# Tuning a nanobody against an exonuclease domain-containing protein

The surface this nanobody covers has two parts: a helical stretch that mixes charged and nonpolar side chains, and a loop at the end of the chain shown. Both belong to the target, an exonuclease domain-containing protein from Alphaproteobacteria.

Target sequence: MICDLETTGTPRVNFAEEQKRKVMTLFLDAWDEACAQGIPSELLSEVCLYLALTDLVEDHGEDDVADIIETLPYRIRTGEFTMEEERH

Starting nanobody: QVQLQESGGGLVQPGGSLRLSCAASDFTDSLYRMYWVRQAPGEGREWVSVISRDGSRIYYADSVKGRFTIARDNVKNTLYLLMDSLKSDDTAVYYCAALSYNPSVSKLYKHWGQGTQVTVSS

Predicted complex (target, then binder):
Amino acid sequence: MICDLETTGTPRVNFAEEQKRKVMTLFLDAWDEACAQGIPSELLSEVCLYLALTDLVEDHGEDDVADIIETLPYRIRTGEFTMEEERH
Amino acid sequence: QVQLQESGGGLVQPGGSLRLSCAASDFTDSLYRMYWVRQAPGEGREWVSVISRDGSRIYYADSVKGRFTIARDNVKNTLYLLMDSLKSDDTAVYYCAALSYNPSVSKLYKHWGQGTQVTVSS
């Protein structure tokens, strides 16, 4: 069997989506493992938030990250992070 | 979108066994987590068990640990809950649920079945 499809000049949108799926799988697996060990979910959330902010500050600096954080209250209140249900 | 349909509920005596099934359909991506959740009359929903996408990570609520077994058949797109040593406290509507992720909009979605009644009574 031959035939790797040749790459066109198309945007890398599908590659980014594939990487997001990989990352989601890794984090959910780690989250489940921590829960199995009896770690409270509040601690998981705290550590995850700390790690994300530390990485962003290292990459972008405190001022730029603070500007991003200022958008979060509105996004939270409008339901961006509220999990949707499809029961009906 | 993903549709989930439970089956296998019924009336059983204390100490008995049941196997619940949940068929998933119309989902183009693998479901990231699948769950069993139950709701007794007049009660809130109680998380029962979860299984990861590849089946390698499994959890149970303390109330069912050692008595219930979750399993997933990725060829048939079917989730199972094998219930042994049933007690009257296990009487509830059992729901199948699933978690999916859409990376294009970075959103998680929870999908629910219609539920199947399990009644443990002498």

Every structure and binding effect described here is a computational prediction, not a measurement. Each design is compared with the baseline, the best variant up to that point. Mutations are always in the binder, and numbering runs sequentially along each chain rather than following an antibody scheme.

## The binder's three CDR loops

The first design changes R to K at position 33, in CDR1, and Y to W at position 59, in CDR2. The starting nanobody cannot be placed reliably on the target, so its contacts are unknown. Predicted affinity is diminished versus the baseline. Placement stays uncertain, leaving no contacts to explain the loss.

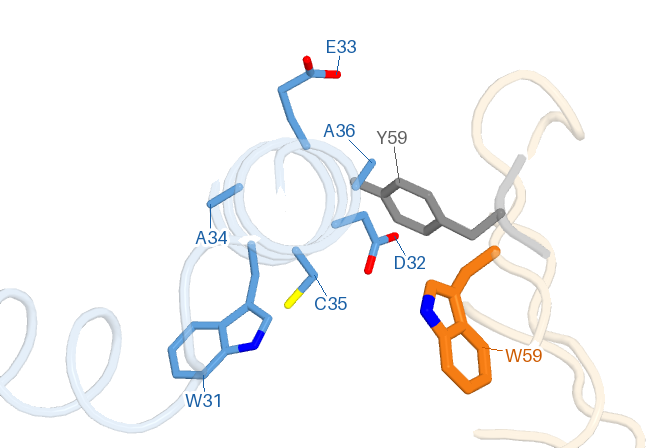
Y to W at position 59, with the old side chain gray, the new one orange and target residues W31 to A36 blue. Throughout, dashed lines are the polar contacts of just the one model drawn; the text follows the consensus of the predictions, so the two can differ.

Next come two CDR3 mutations, L to E at position 99 and K to Y at position 107. When they are introduced, the modelled complex is weaker. Together they make the loop more negative, which might suit an acid-rich target poorly, but no dependable structure supports that guess.

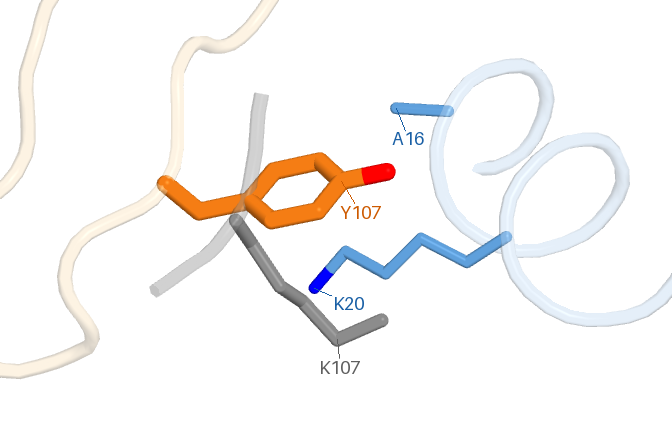
K to Y at position 107 near target A16 and K20, with the old binder laid onto the new pose.

Another design combines Y to H at position 59 with S to W at position 106, in CDR3. The change is predicted to hurt binding. Where the two new rings would sit is unresolved, and so is the cause.

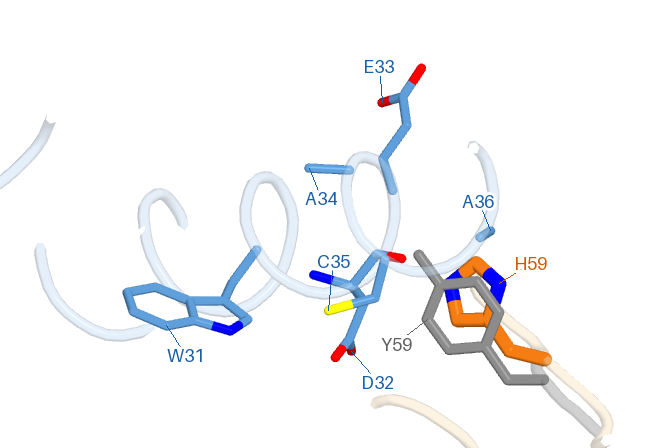
Y to H at position 59, with target residues W31 to A36.

Now take L to Y at position 99 and K to N at position 110, both in CDR3. One would expect this variant to bind about as tightly as the baseline. It too lacks a trustworthy pose, and the starting sequence remains the baseline.

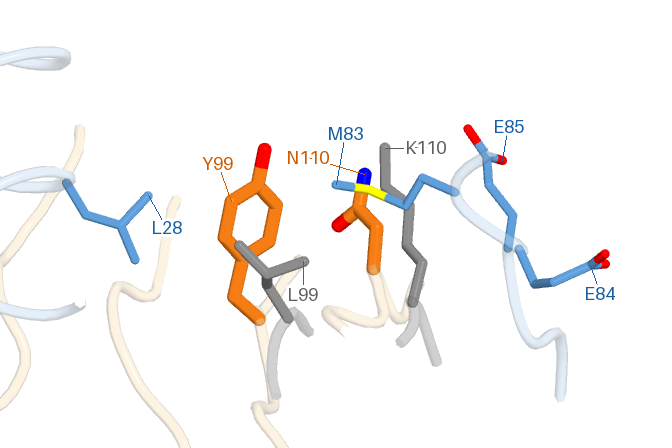
L to Y at position 99 and K to N at position 110, with target L28, M83, E84 and E85.

## Along the target helix

A single mutation follows in CDR2: R to S at position 57. Predicted affinity is improved over the baseline, and the serine is carried forward. The binder now has a credible pose, in which S57 hydrogen-bonds to target D29. A small polar side chain may let the loop settle more easily than a long arginine does, at least in this sequence background.

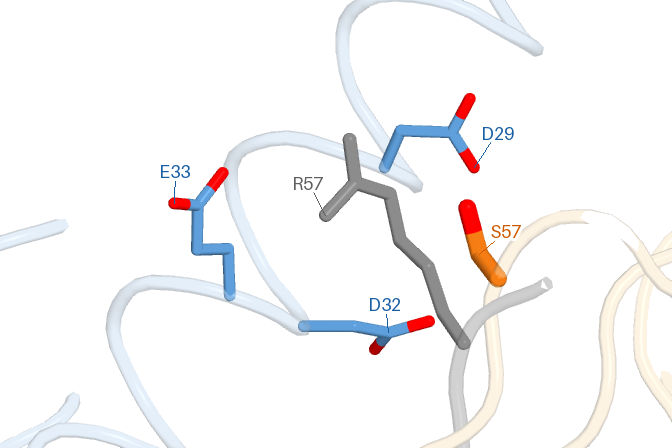
R to S at position 57, with target D29, D32 and E33.

In this pose, CDR3 residue Y101 rests against target K20 and M24, while L108 meets target M24 and M83. The next design changes Y to N at position 101 and L to K at position 108. With both introduced, the predicted complex is far weaker, and the binder can no longer be placed with confidence. Removing two largely nonpolar contacts around M24 is a likely cause, though their effects cannot be separated.

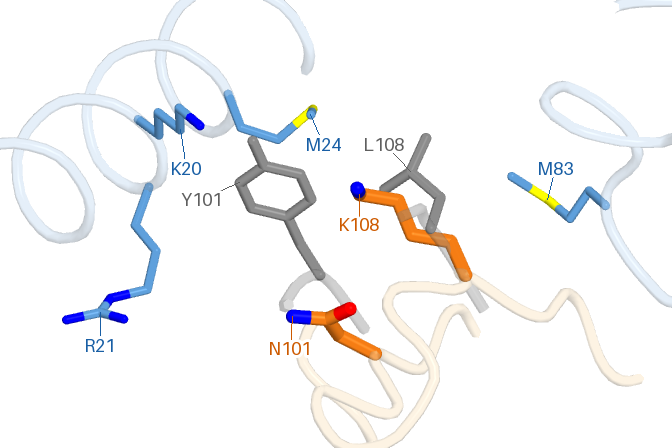
Y to N at position 101 and L to K at position 108, with target K20, R21, M24 and M83.

Binder R33 lies against target L28 and D29 and forms salt bridges with D29 and D32, while binder Y59 covers target D32 and E33. Consider R to L at position 33 with Y to N at position 59. This change badly hurts predicted binding, and the pose becomes uncertain. Leucine cannot pair with carboxylates and asparagine offers less surface than tyrosine, so either mutation could contribute.

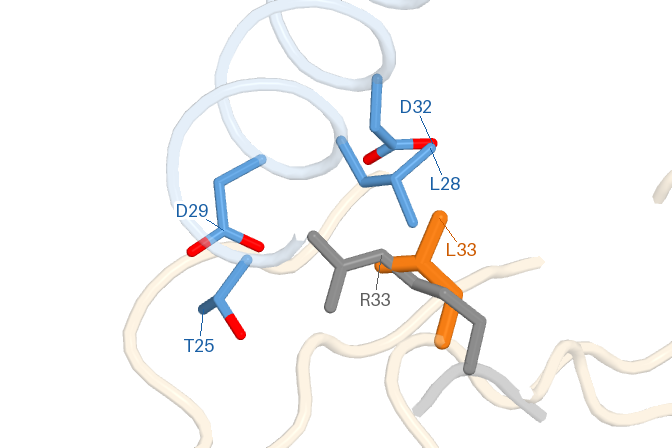
R to L at position 33, with target T25, L28, D29 and D32.

The following design changes Y to K at position 59, over the same two acids, and S to R at position 100, a CDR3 site with no lasting target contact. One would expect this variant to bind more tightly, and both mutations join the baseline. K59 keeps the contacts with target D32 and E33 and adds a salt bridge to E33, while R100 finds no stable partner. Elsewhere, binder Q1 hydrogen-bonds to target E86 and binder W47 meets target C35. Charge pairing is a plausible explanation, since tryptophan, histidine and asparagine at 59 all appear in poorer designs, but lysine is not tested alone.

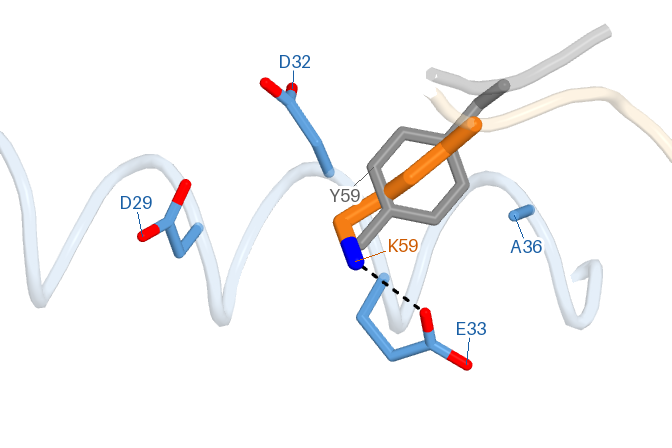
Y to K at position 59, with target D29, D32, E33 and A36.

The binder's own D29, in CDR1, has no regular contact with the target, and its V50, in CDR2, touches target D32. The mutations are D to F at position 29 and V to M at position 50. Computed affinity is improved, and both are kept. F29 still has no steady partner and M50 still touches D32, but the pose shifts. Target E86 exchanges its hydrogen bond to binder Q1 for one to Y32, and gains a salt bridge with R100 and contact with Y109. Binder Y32 leaves target M24, and R33 stops packing against target D29. The benefit may come from this rearrangement, whichever mutation drives it.

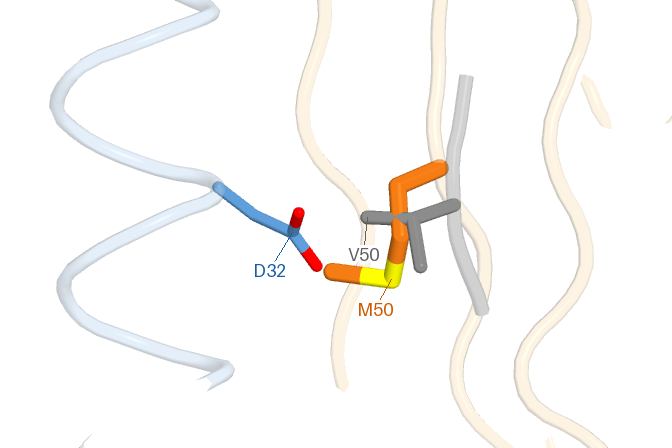
V to M at position 50, beside target D32.

Toward the start of the helix, binder Y101 contacts target K20 and M24, and its CDR3 neighbor P103 contacts target E17 and R21. When Y to F at position 101 and P to R at position 103 are introduced, the modelled complex is much weaker. Yet F101 keeps both partners and adds R21, R103 forms a salt bridge with target E18, and binder N102 hydrogen-bonds to target E86. R103 also presses its positive charge close to R21. That repulsion, the loss of proline's stiffness or the missing tyrosine hydroxyl may outweigh the gains.

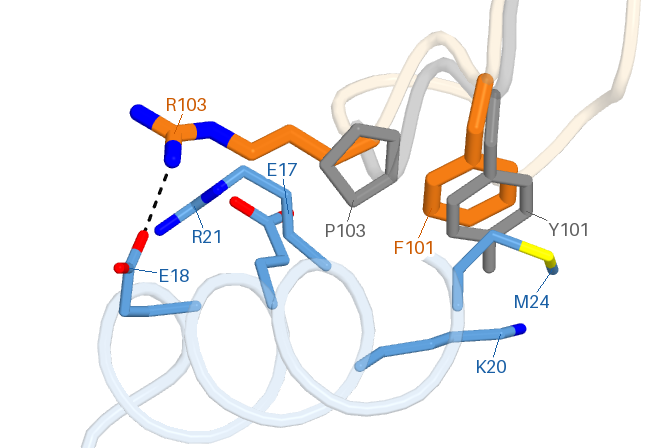
Y to F at position 101 and P to R at position 103, with target E17, E18, K20, R21 and M24.

The next design pairs L to F at position 99, where leucine touches target L28, with Y to Q at position 101, over K20 and M24. The change is predicted to hurt binding severely. F99 reaches target M83 as well as L28, but Q101 holds only M24, and binder P103 loses target E17. Asparagine, phenylalanine and glutamine at 101 all accompany large losses, which suggests that the whole tyrosine matters, although each comes with a second mutation.

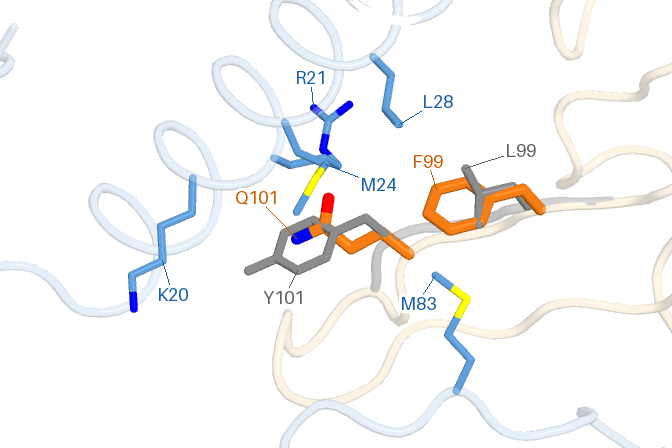
L to F at position 99 and Y to Q at position 101, with target K20, R21, M24, L28 and M83.

In the current baseline, binder S57 no longer holds a persistent contact. S to R at position 57 restores the starting residue, and one would expect this variant to bind about as tightly as the baseline. Serine stays. R57 lies against target D29 and forms a salt bridge with it, to no clear benefit. Serine's earlier advantage thus seems to depend on the surrounding sequence and pose.

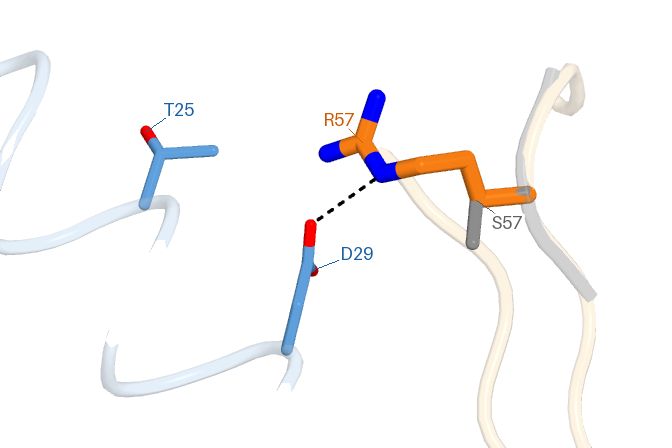
S to R at position 57, with target T25 and D29.

## Around the target's terminal loop

In CDR3, Y109 leans on target E86, while H111 contacts target E85 and E86 and hydrogen-bonds to the E86 backbone. This design changes Y to E at position 109 and H to N at position 111. Predicted affinity is sharply diminished. E109 has no stable contact, N111 only grazes E86, and the pose moves. Binder Y32 and R100 lose their bonds to E86, and binder D62 loses its backbone hydrogen bond with target A36. Removing two rings and placing an acid near a run of glutamates probably unsettles the wider interface.

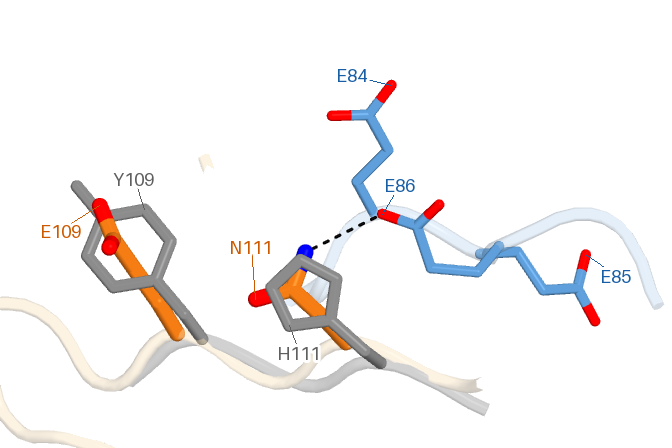
Y to E at position 109 and H to N at position 111, with target E84, E85 and E86.

Also in CDR3, S104 just brushes target E17, and L108 now touches only target M83. When S to F at position 104 and L to Y at position 108 are introduced, the computed complex is far weaker. F104 reaches target V13, and Y108 spans M24 and M83. Binder L99 also gains M83, while Y101 gains target R21 and a hydrogen bond to E17. These added contacts do not explain the loss, though two bulky rings might strain the loop.

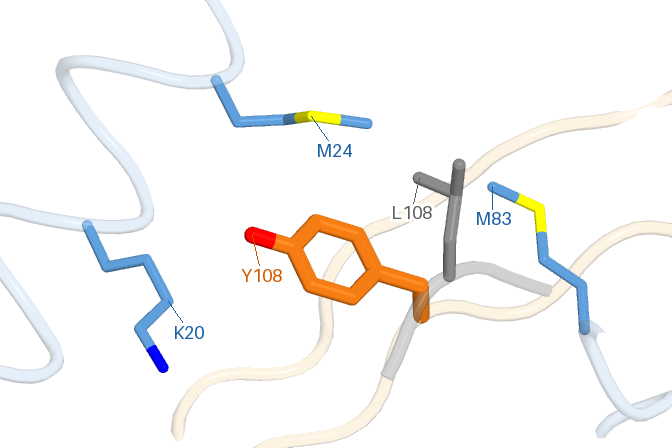
L to Y at position 108, with target K20, M24 and M83.

Binder R53, in CDR2, sits near the similarly charged target R21. The next design combines R to D at position 53 with L to M at position 108, the site touching M83. The change helps predicted binding, and both mutations enter the baseline. D53 makes no lasting contact, M108 touches both M24 and M83, and binder Q3 gains a hydrogen bond to target R87. Relief of repulsion may account for the gain, as may methionine's flexible fit. Reaching both target methionines is apparently not enough, since Y108 does so too.

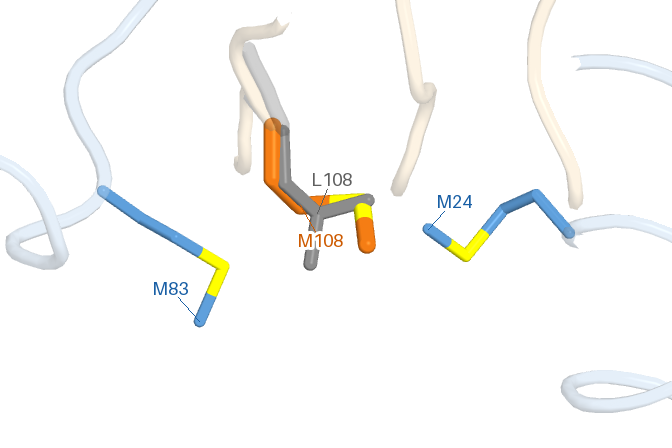
L to M at position 108, with target M24 and M83.

Binder D26, in CDR1, lightly touches target E86, R87 and H88, and binder M50 rests on target D32. With D to G at position 26 and M to V at position 50, one would expect weaker binding than the baseline. G26 only skims H88, V50 keeps D32, and binder K59 gains target D29. However, binder Q3 and H111 lose their hydrogen bonds to the target loop. Glycine may loosen this edge, or valine may support the pose less well than methionine, in keeping with the earlier result at 50.

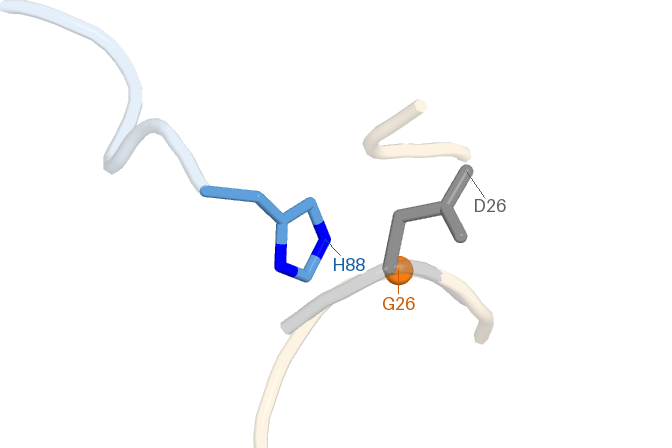
D to G at position 26, near target H88.

## The whole interface

The best design is the one that introduces D53 and M108, and it also carries F29, M50, S57, K59 and R100. It is predicted to bind far better than the start, with a confidently modelled interface.

Its sequence: QVQLQESGGGLVQPGGSLRLSCAASDFTFSLYRMYWVRQAPGEGREWVSMISDDGSSIKYADSVKGRFTIARDNVKNTLYLLMDSLKSDDTAVYYCAALRYNPSVSKMYKHWGQGTQVTVSS

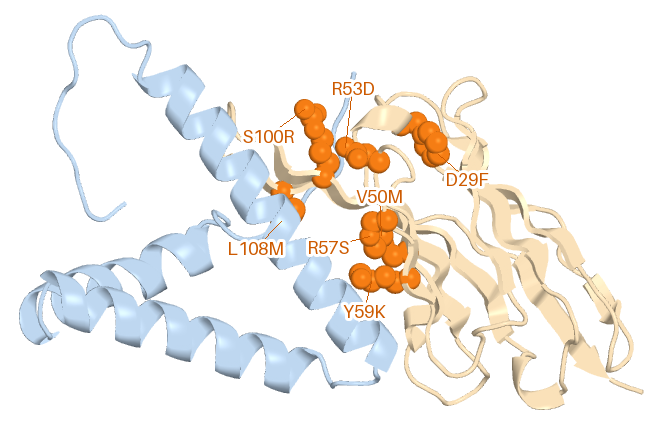
The final complex, with the target pale blue, the binder pale orange and side chains that differ from the start as orange spheres.

Against the acidic part of the target helix, the predictions favor well-placed positive charges: binder R33 for D29 and D32, and K59 for E33. Binder Y35, W47 and M50 surround target D32, and the backbone of D62 bonds to target A36. The target's nonpolar M24, L28 and M83 appear best served by leucine at 99, tyrosine at 101 and methionine at 108, with proline at 103 against target E17.

On the terminal loop, the predictions favor gathering partners around target E86: hydrogen bonds from binder Q3, Y32 and H111, a positive charge from R100 and an aromatic face from Y109. Binder K110 adds a backbone hydrogen bond to target E84.

Because most mutations come in pairs, the cautions are tentative. The predictions argue against positive charge near target R21, an acid facing the loop's glutamates, replacing binder R33 or Y101, and crowding CDR3 with bulky rings at 104 and 108.